Designing a nanobody against a TusA-related sulfurtransferase

Let us begin with a glutamate. It sits on a helix just past a cysteine-proline pair, a negative charge with several leucines for neighbours and a strand nearby. This is our site on the target, a TusA-related sulfurtransferase from Eubacteriales. Every structure and binding effect here is computed rather than measured, and may be mistaken.

Here is the target: MKKHVDARGLSCPEPVLLTRQVLQDQVIQEITVLVDNKVAVENITRIAENSNCQVKVTKQDSDFMLTLIKIK

And here is our starting nanobody: QVQLVESGGGLVQAGGSLRLSCAASGFTSPIERMAWYRQAPGKQRELVAAIYSGDPPYYADFVKGRFTISRGNAKNTVYLQMNSLSVEDTAVYYCATTTSYGGRLGKSYWGQGTQVTVSS

Predicted starting complex, target first:
Amino acid sequence: MKKHVDARGLSCPEPVLLTRQVLQDQVIQEITVLVDNKVAVENITRIAENSNCQVKVTKQDSDFMLTLIKIK
Amino acid sequence: QVQLVESGGGLVQAGGSLRLSCAASGFTSPIERMAWYRQAPGKQRELVAAIYSGDPPYYADFVKGRFTISRGNAKNTVYLQMNSLSVEDTAVYYCATTTSYGGRLGKSYWGQGTQVTVSS
Repeated sequence: MKKHVDARGLSCPEPVLLTRQVLQDQVIQEITVLVDNKVAVENITRIAENSNCQVKVTKQDSDFMLTLIKIK
Repeated sequence: QVQLVESGGGLVQAGGSLRLSCAASGFTSPIERMAWYRQAPGKQRELVAAIYSGDPPYYADFVKGRFTISRGNAKNTVYLQMNSLSVEDTAVYYCATTTSYGGRLGKSYWGQGTQVTVSS
């Protein structure tokens, strides 16, 4: 299953907190996270790789979209 | 139609207490998160505390046990009990919320803020 999280406008560490909570749901295989700063991109990438996920980052104007796909 | 209204701010001496309230209205989807942020002059807005559906509350490190976030019985209200206030807590405090919509956690809604001023 897929989940989308819009974390724009949120300060560190909340984008990571929301992403981690969605990652804990075992039925979710793909997560897209929308953020508005590079620090959030770096921190979410770190937790996704530590949670055995592939990460793709796509730029959308001044925002970033991360696609996290669980490896199994 | 969506409104967040903060209240409970004001002027208080250092060491004092305040209780902030935030009432959310106009939502047609479940509220998944309610949070308090603050912004001091010349600083970036920072997370103070948050309640997520199904999880224990989160507190920033600077809270150091002084603040307590809670939800009201109506579940569309959140409180922030602030004790042992210091001058460094002076800021505008904002309520923020996120709802689930079509399997999505959407963009946050923000209140207008309530001023907290701590004098020494």

We number straight along each chain, without an antibody scheme. At the start, the target's glutamate, Glu14, forms a salt bridge with the binder's Arg33 and hydrogen bonds with its Tyr37 and Tyr52. In CDR3, binder Leu105 pairs backbone to backbone with His4 and Asp6 of the target's strand. Each mutant is made from, and compared with, the best design so far, which we call the parent sequence.

1. When introduced into this binder, p.Ser108Leu is predicted to impair binding severely. This CDR3 serine only grazes target Leu10, and with leucine in its place, no reliable bound arrangement emerges. A light contact may look like spare room, but this spot is probably cramped.

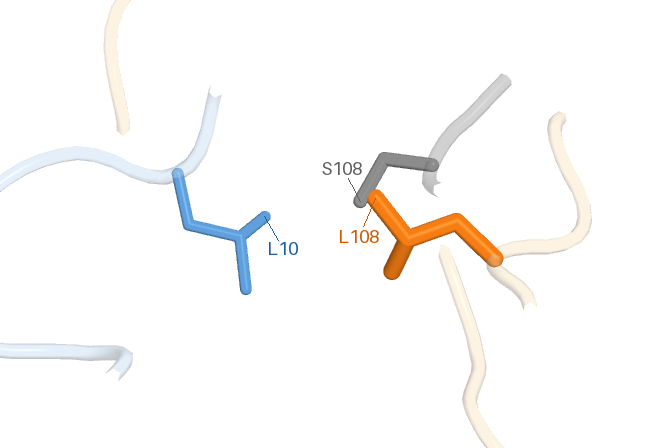
Binder p.Ser108Leu beside target Leu10, with the old side chain gray, the new one orange and target residues blue. These views use one predicted model apiece and draw its polar contacts as dashes; the text counts only contacts that most of the models share.

2. Applied together, p.Ala35Tyr and p.Tyr58His are predicted to be highly detrimental. Ala35 in CDR1 just reaches target Glu14, while Tyr58 in CDR2 rests against target Pro13 and Leu17. The mutant cannot be placed with confidence. Crowding near the glutamate or poorer packing could be responsible, and we cannot separate the two.

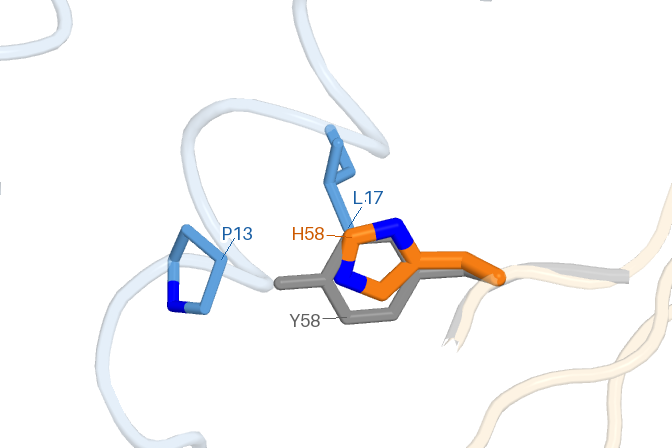
Binder p.Tyr58His, overlaid on the parent's pose, with target Pro13 and Leu17.

3. Carrying p.Ser108Lys, the binder is expected to be far weaker than the parent sequence. Again we trade a glancing contact with target Leu10 for a complex with no dependable geometry. Since a charged side chain fares as poorly as a greasy one, size is the likely problem.

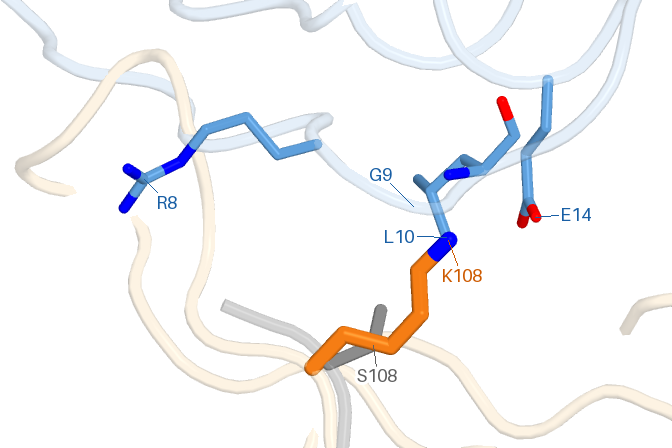
Binder p.Ser108Lys, overlaid on the parent's pose, with target Arg8, Gly9, Leu10 and Glu14.

4. The p.Ser108Ala mutation leaves predicted affinity about where it is. Alanine brushes target Leu10 as serine does, although binder Lys107 now lies near the similarly charged target Arg8. The hydroxyl seems dispensable provided the residue stays small. With nothing gained, serine stays.

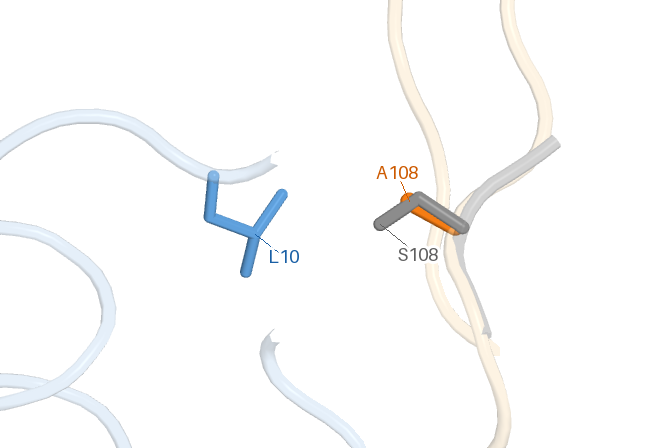
Binder p.Ser108Ala next to target Leu10.

5. The p.Gly106Leu mutant is predicted to gain affinity. Glycine in this CDR3 position hardly meets target Asp6. Leucine lies against target Lys3 and Val5 and takes over the backbone hydrogen bonds to His4 and Asp6. Binder Arg104 adds a backbone bond to target His4, and binder Leu105 now leans on that histidine. Elsewhere, binder Arg33 loses some packing, and a backbone bond to target Ser11 passes from binder Arg45 to Leu47. Plausibly, the leucine anchors a shifted pairing along the strand. This becomes the parent sequence.

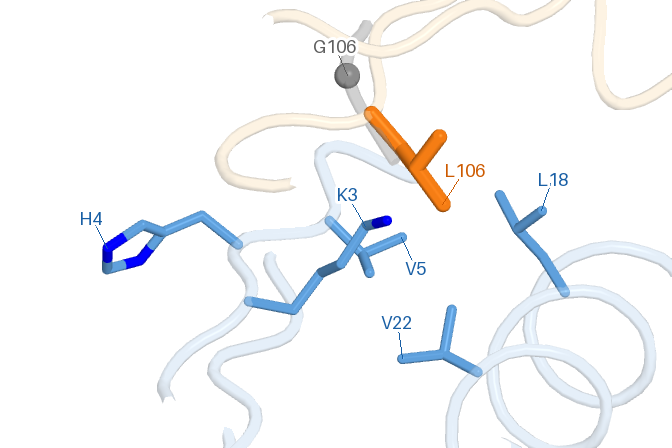
Binder p.Gly106Leu, with the old binder laid onto the new pose, among target Lys3, His4, Val5, Leu18 and Val22.

6. In terms of predicted binding, the p.Tyr52Val mutant is greatly impaired. This CDR2 tyrosine hydrogen-bonds to target Glu14 and spreads over Leu17, Leu18 and Gln21. With valine, no convincing complex forms, presumably because it is too short to cover the helix and has no hydroxyl to offer.

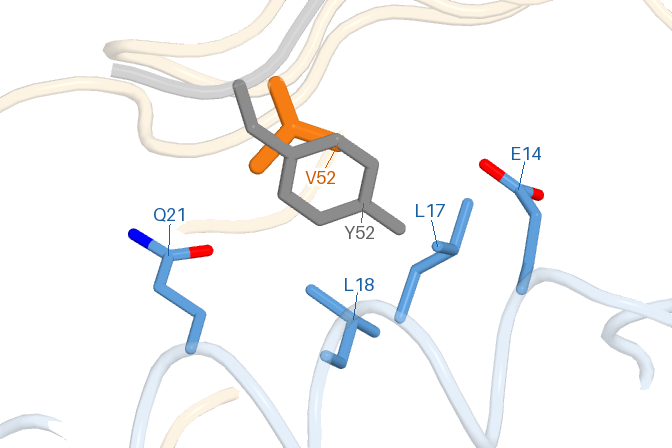
Binder p.Tyr52Val facing target Glu14, Leu17, Leu18 and Gln21.

7. When introduced together, p.Tyr52Ile and p.Leu105Gln impair modelled binding. Isoleucine keeps contact with target Leu17 and Leu18 but gives up Gln21 and the bond to Glu14, while glutamine sits against target His4 as leucine does. Among other shifts, binder Tyr58 leaves target Leu17. Losing the tyrosine is a plausible cause, given the valine result, though this pair cannot establish it.

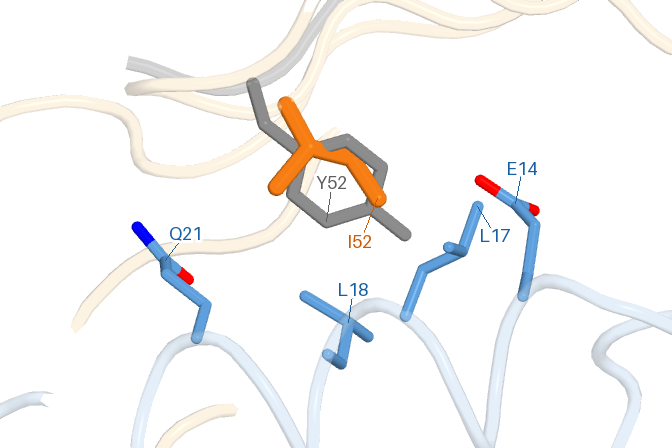
Binder p.Tyr52Ile facing target Glu14, Leu17, Leu18 and Gln21.

8. Applied as a pair, p.Ser53Pro and p.Tyr101Val are predicted to be beneficial. In CDR2, proline preserves serine's backbone hydrogen bond to target Gln21. In CDR3, neither residue at 101 has a lasting target contact. Binder Ser100 gains a hydrogen bond to target Lys3, and binder Leu47 loses its bond to target Ser11. Proline may stiffen its loop, but the contacts do not tell us which mutation helps. Both enter the parent sequence.

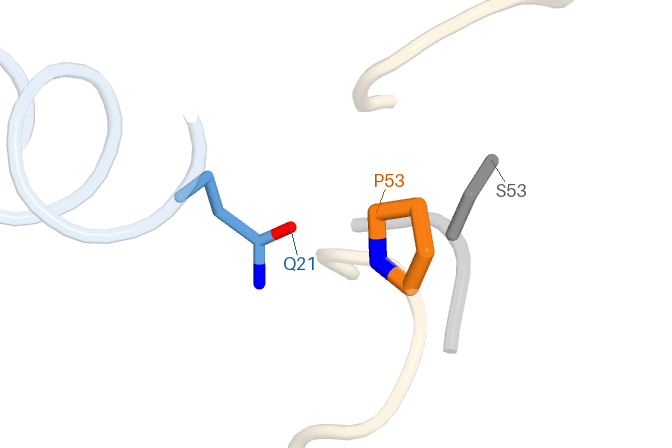
Binder p.Ser53Pro beside target Gln21.

9. Carrying p.Ala50His, the binder is predicted to be much weaker than the parent sequence. This CDR2 alanine lies at the very edge of contact with target Glu14, and the mutant has no trustworthy placement. An imidazole ring probably intrudes where the glutamate meets its partners.

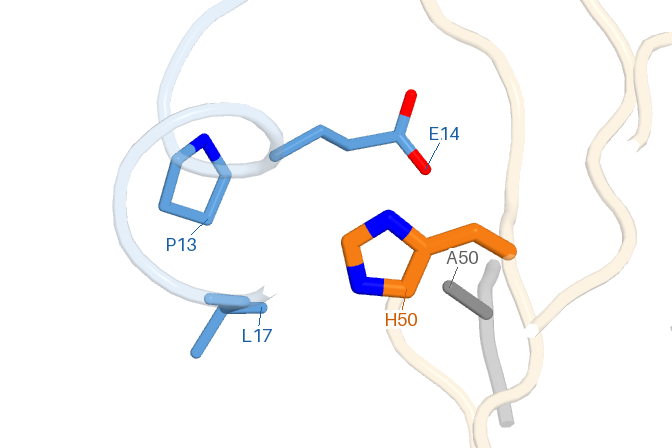
Binder p.Ala50His near target Pro13, Glu14 and Leu17.

10. Together, the p.Pro53Asn and p.Thr98Val mutations severely compromise computed affinity. Asparagine loses the backbone bond to target Gln21, whereas valine in CDR3 retains threonine's contact with target Leu18. New framework contacts with target Leu10 and Ser11 do not compensate. A looser CDR2 or the missing threonine hydroxyl could each be the cause.

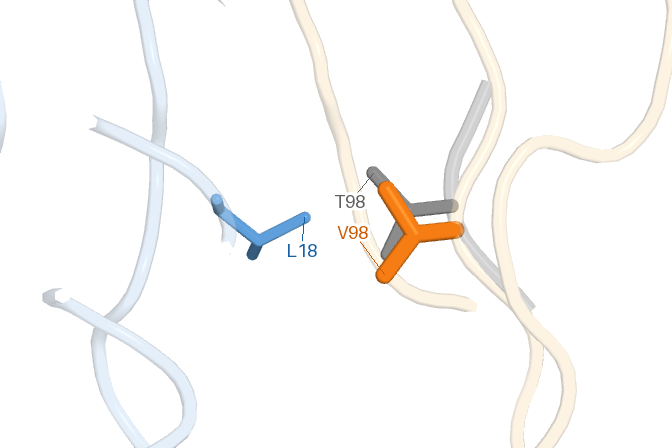
Binder p.Thr98Val against target Leu18.

11. The p.Ser100Tyr mutant is expected to gain affinity. Serine in this CDR3 position hydrogen-bonds to target Lys3, while tyrosine lies against it. Remember that most of a lysine side chain is hydrocarbon, a reasonable partner for an aromatic ring. That packing may outweigh both the serine's bond and the one from binder Pro53 to target Gln21, which also disappears. Tyr100 is carried forward.

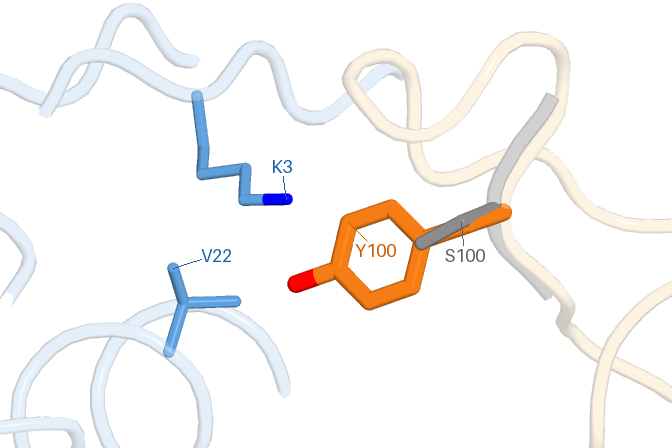
Binder p.Ser100Tyr with target Lys3 and Val22.

12. As for predicted binding, the p.Asp55Tyr mutant is essentially unchanged. The CDR2 aspartate forms a salt bridge with target Arg20. Tyrosine instead rests on that arginine and hydrogen-bonds to target Gln24. It looks like an even trade, and the parent sequence keeps aspartate.

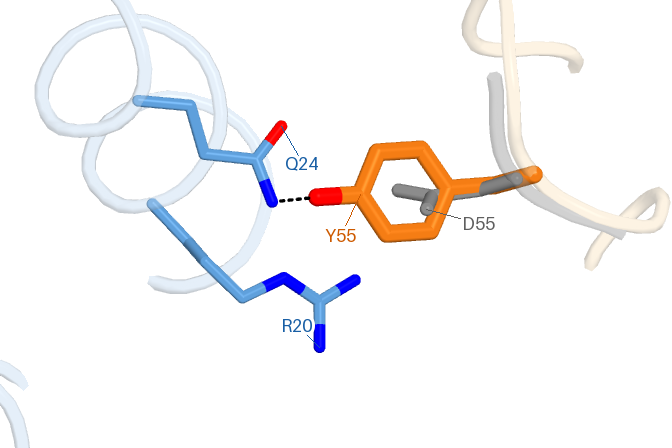
Binder p.Asp55Tyr with target Arg20 and Gln24.

13. When introduced together, p.Leu106Gly and p.Ser108Ala sharply impair predicted binding. Glycine surrenders the contact with target Val5 and the backbone bonds to His4 and Asp6. Binder Gly103 and Arg104 lose their bonds to the strand too, though Leu105 recovers one. Alanine still skims target Leu10. Since alanine alone is neutral in an earlier parent, and leucine alone helps, we can reasonably suspect the return to glycine.

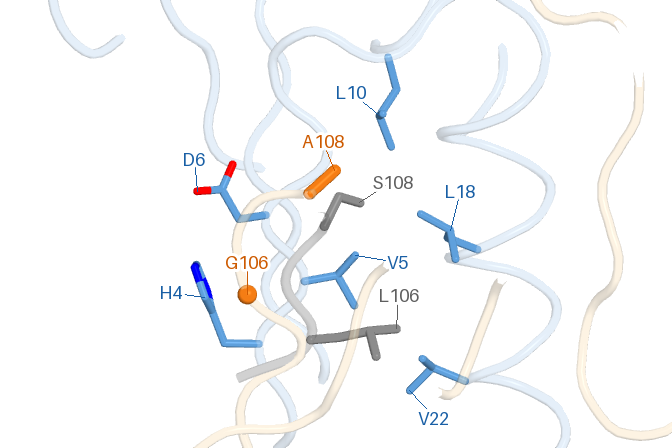
Binder p.Leu106Gly and p.Ser108Ala with target His4, Val5, Asp6, Leu10, Leu18 and Val22.

14. Applied to this binder, p.Arg104Ile is predicted to be neutral. This CDR3 position holds target His4 through its backbone, which isoleucine can also do, and that probably explains the tolerance. Binder Thr98 slips off target Leu18 at no evident cost. Arginine remains.

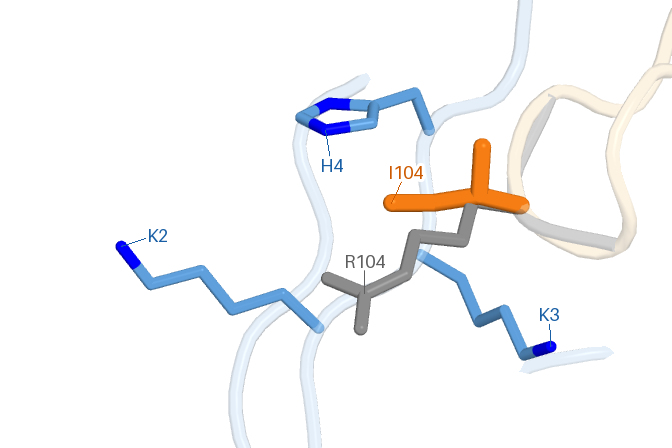
Binder p.Arg104Ile alongside target Lys2, Lys3 and His4.

15. Carrying p.Thr98Phe, the binder is expected to be far weaker than the parent sequence. Threonine sits against target Leu18, and with phenylalanine we get no credible binding mode. A ring might suit a leucine chemically, but there is probably no room for it here.

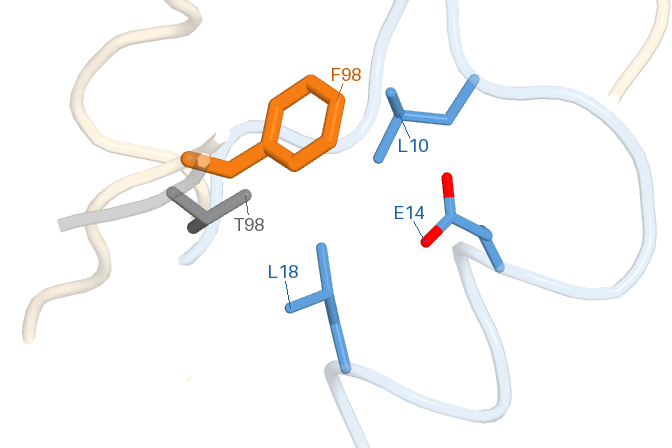
Binder p.Thr98Phe, overlaid on the parent's pose, with target Leu10, Glu14 and Leu18.

16. The p.Leu106Ile mutation heavily compromises predicted affinity. Yet isoleucine keeps the backbone bonds to target His4 and Asp6, keeps Val5, and adds Leu18 and Val22, while binder Pro53 regains its bond to target Gln21. The contacts do not explain this result. Branching nearer the backbone may fit awkwardly, but that is conjecture.

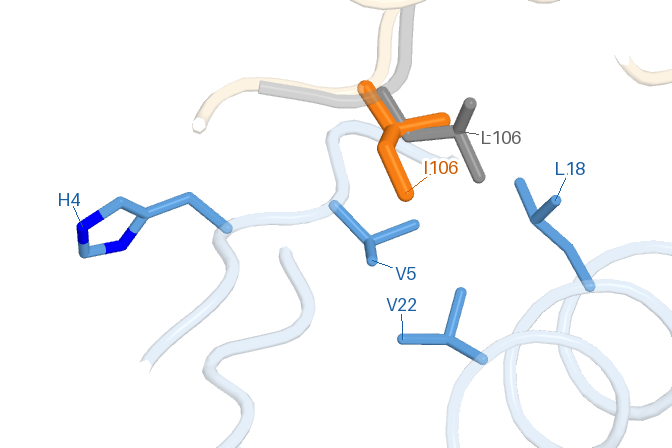
Binder p.Leu106Ile among target His4, Val5, Leu18 and Val22.

17. The p.Arg33Phe mutant is predicted to lose a great deal of affinity. This CDR1 arginine supplies the salt bridge to target Glu14, and phenylalanine settles on target Leu18 and Gln21 instead. The likely cost is that the glutamate sits in the interface without a balancing charge.

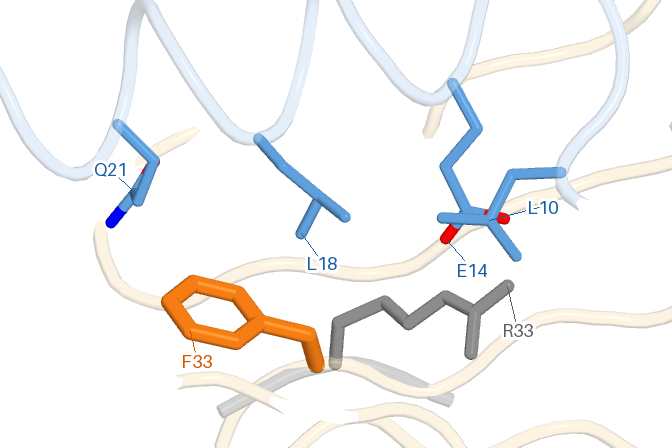
Binder p.Arg33Phe with target Leu10, Glu14, Leu18 and Gln21.

18. In its modelled binding, the p.Arg104Lys mutant is about the same as the parent sequence. Lysine maintains the backbone bond to target His4. Arginine, isoleucine and lysine all serve, suggesting that the main chain does the work. The parent sequence stands.

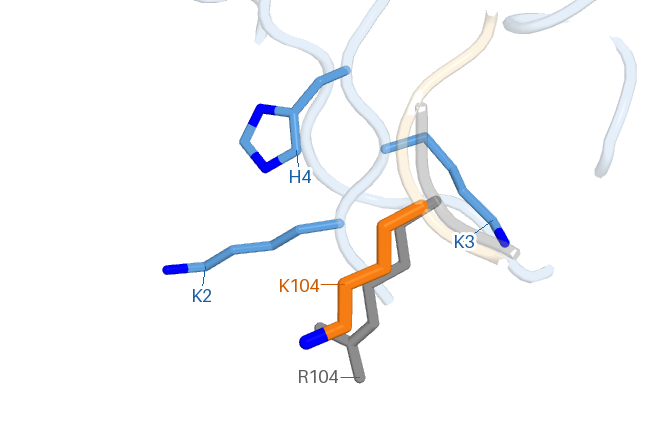
Binder p.Arg104Lys alongside target Lys2, Lys3 and His4.

Our best design, then, carries p.Ser53Pro, p.Ser100Tyr, p.Tyr101Val and p.Gly106Leu. It is predicted to bind far better than the starting nanobody, with moderate confidence in the modelled interface.

Here is its sequence: QVQLVESGGGLVQAGGSLRLSCAASGFTSPIERMAWYRQAPGKQRELVAAIYPGDPPYYADFVKGRFTISRGNAKNTVYLQMNSLSVEDTAVYYCATTTYVGGRLLKSYWGQGTQVTVSS

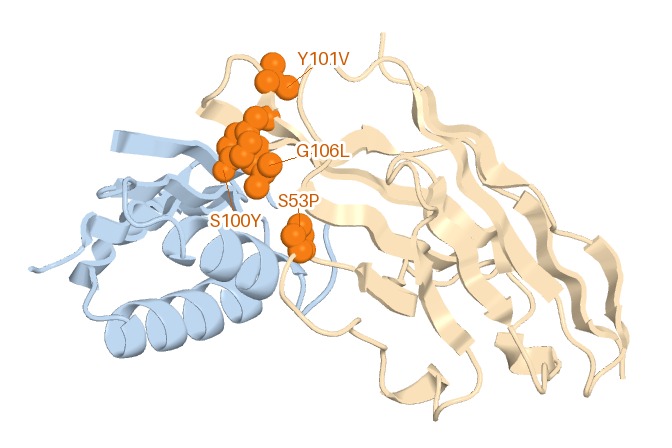
The whole final complex, with the target pale blue, the binder pale orange and side chains that differ from the start as orange spheres.

So what does this target want? Around target Glu14, the predictions favor a positive charge at binder position 33 and a tyrosine at 52, which both bonds to the glutamate and covers the neighbouring leucines. The binder's framework residues Tyr37, Arg45, Leu47 and Trp110 complete the patch over target Leu10, Ser11 and Glu14, although no mutant tests them.

Along the target's strand, the predictions favor backbone pairing with CDR3, with leucine at binder position 106 against target Val5 and tyrosine at 100 against target Lys3. The binder's Pro53 and Val101 are supported as a pair. There is some freedom at binder position 104, where the contact is through the backbone, and at 55, where either aspartate or tyrosine can meet target Arg20.

Finally, the predictions argue against bulk at binder positions 50, 98 and 108, and possibly 35, and against glycine or even isoleucine at 106. They also disfavor exchanging the binder's Arg33 or Tyr52 for the purely hydrophobic residues tried here, which cannot give the target's glutamate the polar partners it appears to need.